# Mutating a nanobody against a Blautia DUF2325 protein

The target is a DUF2325 domain-containing protein from Blautia.

Target sequence: MSIVIIIGGNERMVTRYENLCENYGCKAKVFVKEHGSIKKKMGCPDLLLMFTNTVSHKMVMNASQEAKRNKIPIVRIHRASTAALQSVLEDIKGGVIHA

Starting nanobody, numbered sequentially rather than by an antibody scheme: QVQLQESGGGLVQPGGSLRLSCAASGSSISDYDVGWYRQPPGKQREWVATIESDGTTHYADSVKGRFAISRDNAKNTVYLQMNDLKPEDTAVYYCNAENPDEESWGQGTQVTVSS

Computed backbone of the complex, before any changes:
Amino acid sequence: MSIVIIIGGNERMVTRYENLCENYGCKAKVFVKEHGSIKKKMGCPDLLLMFTNTVSHKMVMNASQEAKRNKIPIVRIHRASTAALQSVLEDIKGGVIHA
Amino acid sequence: QVQLQESGGGLVQPGGSLRLSCAASGSSISDYDVGWYRQPPGKQREWVATIESDGTTHYADSVKGRFAISRDNAKNTVYLQMNDLKPEDTAVYYCNAENPDEESWGQGTQVTVSS
């Protein structure tokens, strides 16, 4: 089962993000708001996904640098929608995005 | 809470076309991302296409180039144009409307592609 870290999004939609990932055999760890170190919370996921319209530029930069250091693939999505997440998960299923 | 009603399903020959409608009531469809899902006989429901509130569209690989999703906010309706239909497109098609506050499903409309 792949582990997907999701940064940002809408707190009311967390369960929907989690369920959607589960349908694709992925376990989602969702961090809507940043408290504390991203480094401590990230672990070793197979993918980092960021809803960039809901997070600060600094948060995007910090998470991106940590993921790059650990060779974790990054996907950035502007709008925090289940449709955009759906499209990314389809790409993972199709082998377009490599862990 | 938005209520959704699908229509436009039916029996069609392979290579044919259908246009599904998802009519909304109770709320303006303009506040929602609207998607089409389908459940083939004996299989799990699968995602087909979505149109976001801002007009951005997304399609499953299996329907790209054959299906087109659109919205008409003035008519409070979302459409799925289905072209070049194949037997594997046979399913009950469901409309889904979603925003951060709520999610709503229609009752479904049957599409059957058969000789």

Every structure and binding outcome here comes from computation, not from experiment.

## P100S

Is P100S, in the binder's CDR3 loop, likely to strengthen binding?

Result: No, it is predicted to weaken binding greatly.

Pro100 rests against the target's Asn10 and Met13, and its backbone hydrogen bonds to Arg16. With serine, the model finds no reliable binding position. Proline's ring probably supplies both nonpolar contact and loop stiffness. The starting design remains the reference, the best design so far.

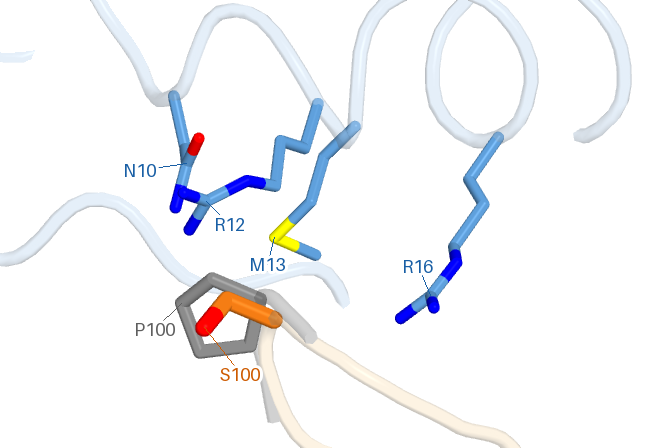
P100S near target Asn10, Arg12, Met13 and Arg16, with the old side chain gray, the new one orange and target residues blue. The close-ups each come from a single predicted structure, whose polar contacts are dashed; a bond that most other predictions lack is treated as absent in the text.

## H58W/D101Y

Does the H58W/D101Y variant bind the target more tightly than the reference?

Result: Yes, it is predicted to bind more tightly.

In CDR2, His58 lies against target Ala83 and Ala84, and the larger tryptophan also reaches Ser87. In CDR3, Tyr101 trades aspartate's salt bridge with target Arg12 for packing against it. Binder Pro100 gains contact with Arg12 too, while Ser53 loses its hydrogen bond to target Arg79.

Broad rings plausibly suit both the small helix residues and the arginine, though neither mutation can take the credit alone. Both are carried forward in the new reference.

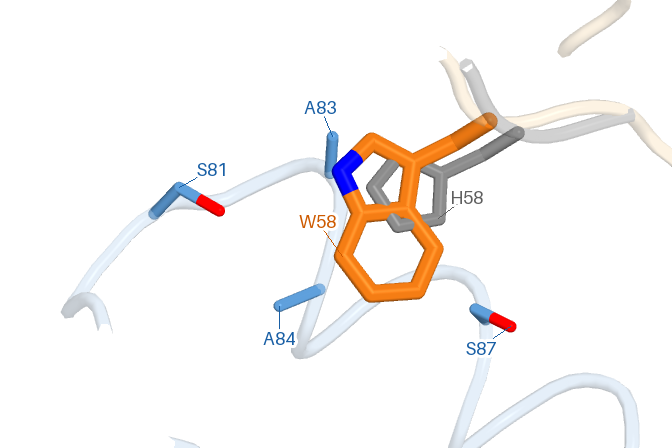
H58W beside target Ser81, Ala83, Ala84 and Ser87.

## D33E

Can D33E, in CDR1, be regarded as beneficial for engaging the target?

Result: No, it is predicted to be highly detrimental.

Asp33 forms a salt bridge with Arg79 in a target loop. Glutamate keeps the charge and adds just one carbon, yet the variant cannot be placed with confidence. This suggests that the bridge depends on reach as well as charge.

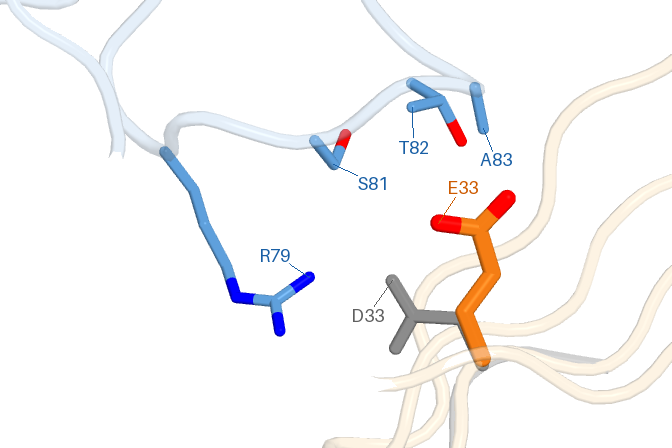
D33E laid onto the reference pose, with target Arg79, Ser81, Thr82 and Ala83.

## N99L

Where does N99L belong: stronger binder, weaker binder or no change?

Result: Weaker binder, by prediction.

This CDR3 residue hydrogen bonds to target Arg16 through its backbone, and leucine keeps that bond. Elsewhere, binder Glu98 gains packing against Arg16, but Pro100 loses contact with target Arg12, and framework Asp61 comes near the similarly charged target Glu90. Asparagine may matter indirectly, by shaping the loop, and it stays.

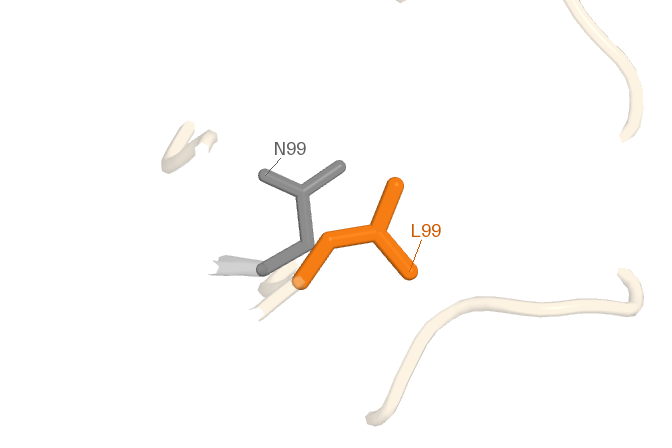
N99L, with no target residue close enough to be drawn.

## D33G/E52R

Is D33G/E52R likely to strengthen binding?

Result: No, the model predicts much weaker binding.

Binder Asp33 and Glu52 both form salt bridges with target Arg79, and Glu52, in CDR2, also hydrogen bonds to Ser81. The variant has no dependable pose. Removing both acids and putting a positive charge opposite Arg79 is a likely cause, although the two effects cannot be separated.

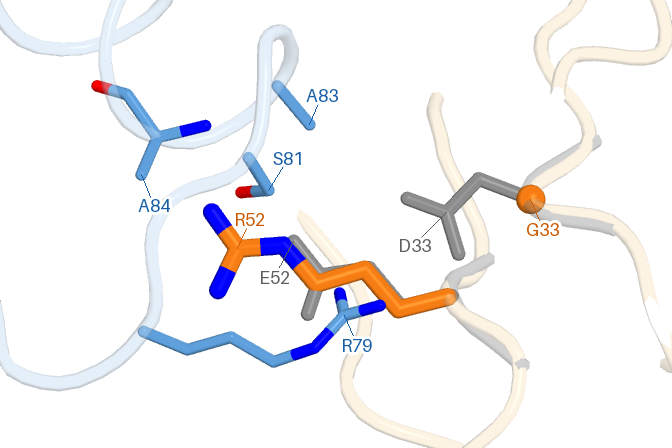
D33G/E52R laid onto the reference pose, with target Arg79, Ser81, Ala83 and Ala84.

## E98D

Does the E98D variant hold the target more tightly than the reference?

Result: No, predicted binding is far weaker.

Glu98 in CDR3 links two target helices, forming a salt bridge with Arg16 while hydrogen bonding to and touching Thr82. With aspartate, no convincing complex emerges. The shorter side chain probably cannot serve both partners at once.

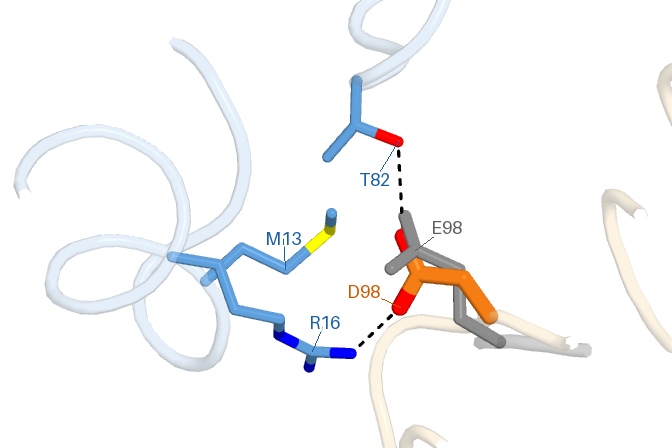
E98D beside target Met13, Arg16 and Thr82.

## W58D

Can W58D be considered helpful for engaging the target?

Result: No, it is computed to be very harmful.

Trp58 covers target Ala83, Ala84 and Ser87, whereas the aspartate variant has no trustworthy placement. A small, charged group is costly to remove from water, and two alanines would offer it little in return.

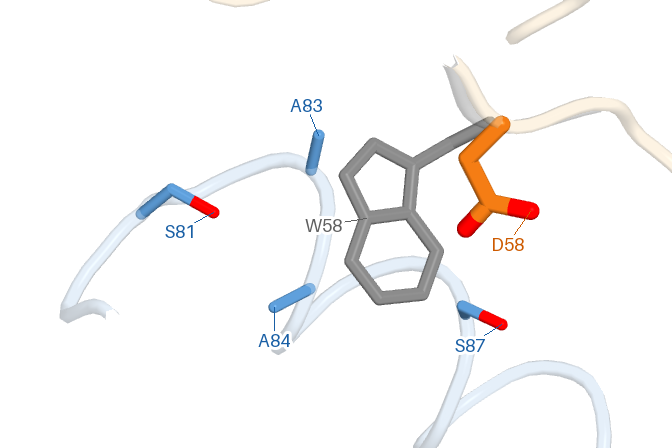
W58D laid onto the reference pose, with target Ser81, Ala83, Ala84 and Ser87.

## W58D/Y101D

Does W58D/Y101D make a stronger binder, a weaker binder or no difference?

Result: A much weaker binder, in the prediction.

The rings that meet target Ala83, Ala84, Ser87 and Arg12 are both gone, and the model cannot settle on a complex. Restoring Asp101, originally paired with Arg12, does not rescue Asp58. This variant differs from the starting design only at position 58, which again suggests that aspartate fits poorly there.

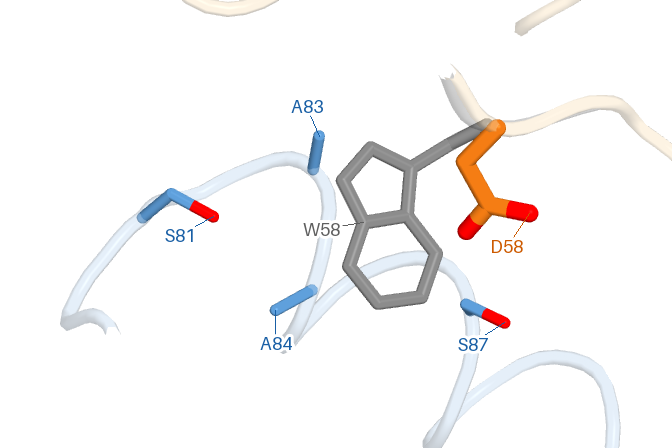
W58D from the double variant, laid onto the reference pose near target Ser81, Ala83, Ala84 and Ser87.

## E98I

Is E98I likely to improve binding?

Result: No, it is expected to weaken binding sharply.

Isoleucine's side chain can make neither Glu98's salt bridge to target Arg16 nor its hydrogen bond to Thr82, and no reliable pose remains. Nonpolar bulk appears to be a poor substitute for those polar links.

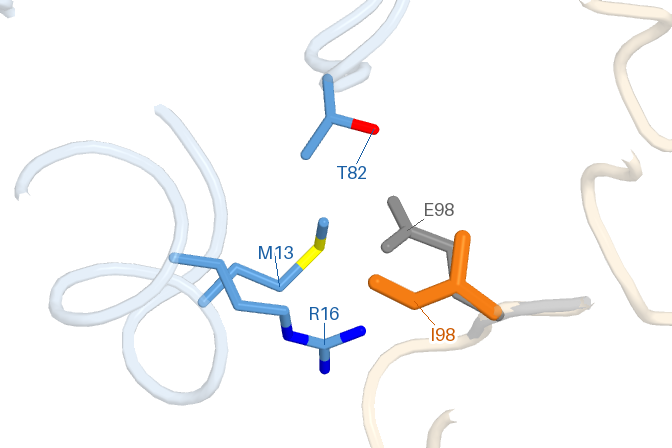
E98I laid onto the reference pose, with target Met13, Arg16 and Thr82.

## E98G

Does the E98G variant bind more tightly than the reference?

Result: No, modelled binding is much weaker.

Glycine leaves no side chain to reach target Arg16 or Thr82, and the binder's position becomes uncertain. Together, aspartate, isoleucine and glycine suggest that this site needs both glutamate's charge and its length.

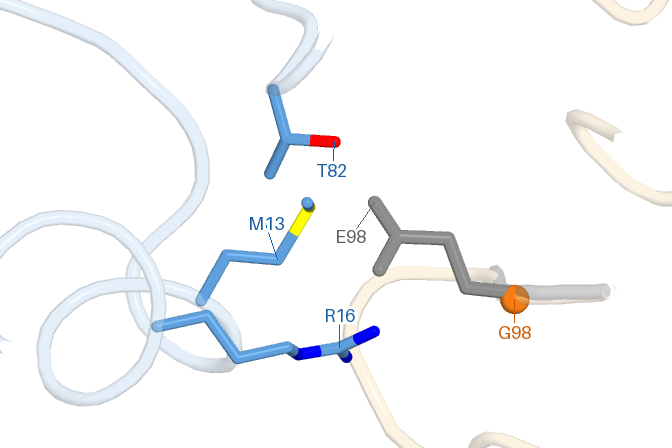
E98G laid onto the reference pose, with target Met13, Arg16 and Thr82.

## W58T/Y101W

Can W58T/Y101W be regarded as beneficial for binding?

Result: No, it is predicted to be strongly detrimental.

Threonine offers less surface than Trp58 to target Ala83, Ala84 and Ser87, while tryptophan enlarges the ring that meets target Arg12. The model yields no credible arrangement. Lost coverage at position 58 would agree with W58D, but Trp101 may also contribute.

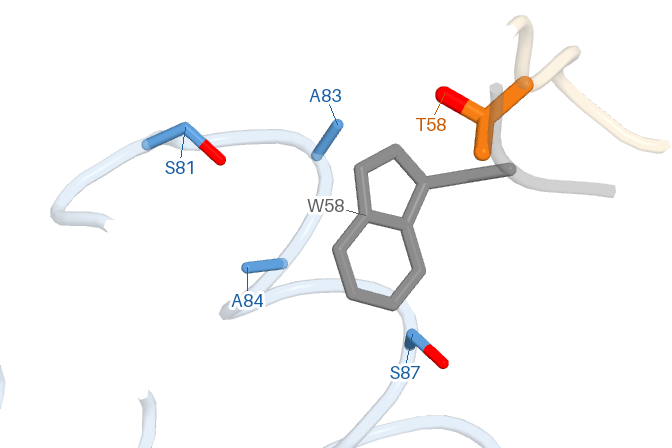
W58T beside target Ser81, Ala83, Ala84 and Ser87.

## T50V

Which bin does T50V fall into: stronger binder, weaker binder or no change?

Result: A far weaker binder, as computed.

Thr50 in CDR2 sits against target Ala83. Valine is nearly the same size, with a methyl replacing the hydroxyl, yet the variant has no well-defined pose. The contact alone does not explain this. The hydroxyl may help organize the binder's own surface.

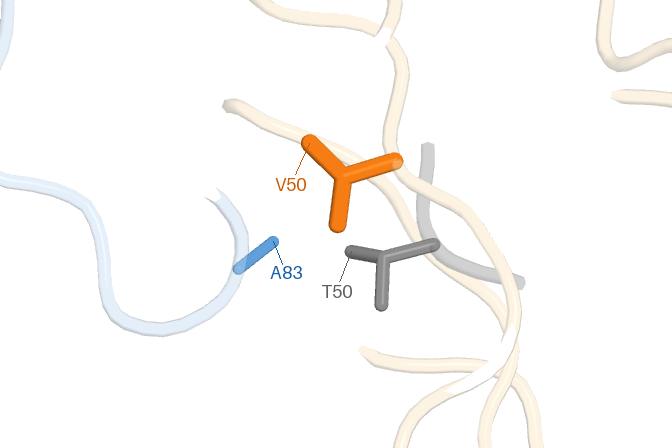
T50V beside target Ala83.

## E103L

Is E103L, in CDR3, likely to strengthen binding?

Result: Yes, stronger binding is predicted.

Both glutamate and leucine only graze target Arg16, so direct contact explains little. However, binder Glu98 gains packing against Arg16. Removing a nearby acid may let that arginine settle against its main partner. E103L joins H58W/D101Y in the reference.

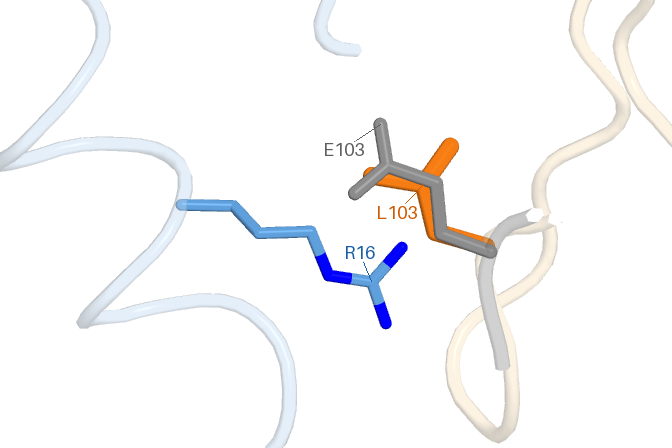
E103L near target Arg16.

## D54P

Does the D54P variant bind the target more tightly than the reference?

Result: Yes, its modelled binding is tighter.

Asp54 in CDR2 only brushes target Arg79, whereas proline packs against it. With binder Asp33 and Glu52 already pairing with that charge, nonpolar contact may be worth more than another acid. Proline could also steady the loop. D54P is carried forward.

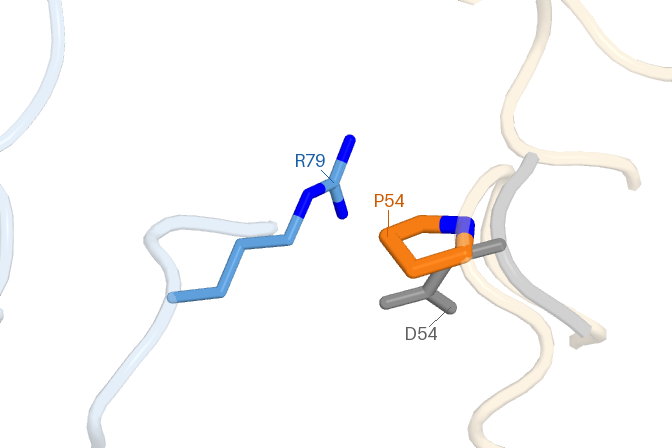
D54P beside target Arg79.

## P100G/L103Y

Can P100G/L103Y be counted as beneficial for engaging the target?

Result: No, it is predicted to be detrimental.

Pro100 presses against target Asn10 and Arg12 and hydrogen bonds to Arg16 through its backbone. Glycine merely skims Asn10, Arg12 and Met13. Tyr103 makes no lasting contact, where leucine lightly touches Arg16. Binder Glu98 also loses packing against Met13 and Arg16, and Asn99 loses its backbone bond to Arg16.

New hydrogen bonds, from binder Tyr37 to target Arg16 and Gln86 and from binder Gln44 to the backbone of target Asn23, do not make up the difference. A looser CDR3 would agree with P100S, but neither mutation is isolated here, and neither is kept.

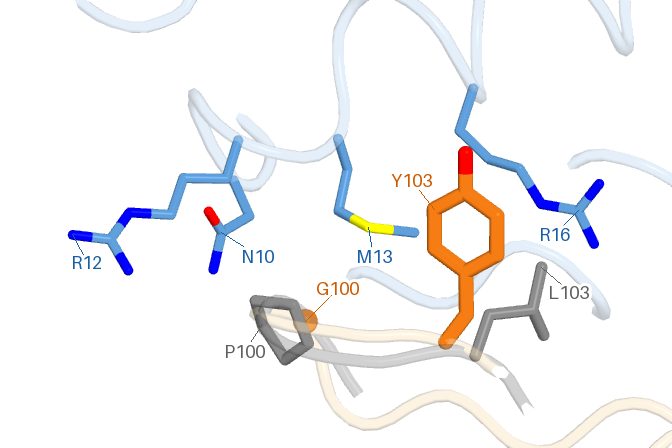
P100G/L103Y with target Asn10, Arg12, Met13 and Arg16.

## N99R

How does N99R sort: stronger binder, weaker binder or no change?

Result: A much weaker binder, according to the model.

Asn99's backbone bonds to target Arg16, but Arg99 keeps no consistent contact. The binder shifts, and its Pro100 loses packing against target Arg12. Positive charge may be unwelcome near these arginines, though the setback with neutral leucine suggests that asparagine also supports the loop's shape.

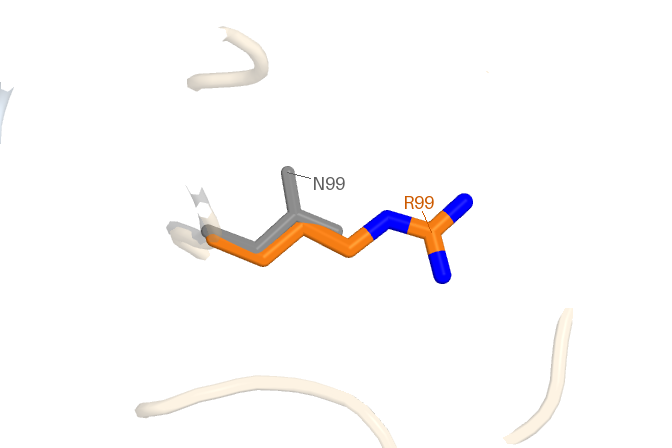
N99R with the old binder laid onto the new pose, and no target residue close enough to be drawn.

## The design with D54P/H58W/D101Y/E103L

The best design overall carries D54P/H58W/D101Y/E103L. It is predicted to bind far better than the starting nanobody, with a confidently modelled interface.

Final sequence: QVQLQESGGGLVQPGGSLRLSCAASGSSISDYDVGWYRQPPGKQREWVATIESPGTTWYADSVKGRFAISRDNAKNTVYLQMNDLKPEDTAVYYCNAENPYELSWGQGTQVTVSS

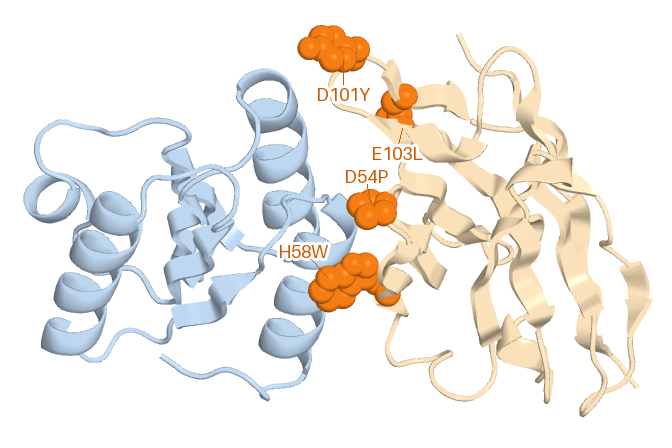
The whole final complex, with the target pale blue, the binder pale orange and the side chains that differ from the start as orange spheres.

## What this target wants from a binder

The predictions favor precisely placed acids opposite two target arginines. Binder Asp33 and Glu52 pair with Arg79, and binder Glu98 links Arg16 to Thr82. Length appears to matter, with aspartate preferred at 33 and glutamate at 98.

Around these charges, they favor rings that pack. Binder Trp58 covers target Ala83, Ala84 and Ser87, Pro54 meets Arg79, and Pro100 and Tyr101 meet Arg12, although the gain from Trp58 and Tyr101 is seen only as a pair. Framework Trp47, never mutated, lies along target Gln86, Ser87 and Glu90. At the edge of the interface, leucine is preferred to glutamate at 103.

The predictions argue against removing or resizing the key acids, putting a small polar residue at 58, or replacing Asn99 or Pro100, whose backbones hold target Arg16. They also favor keeping Thr50, where even the similarly shaped valine is poorly tolerated.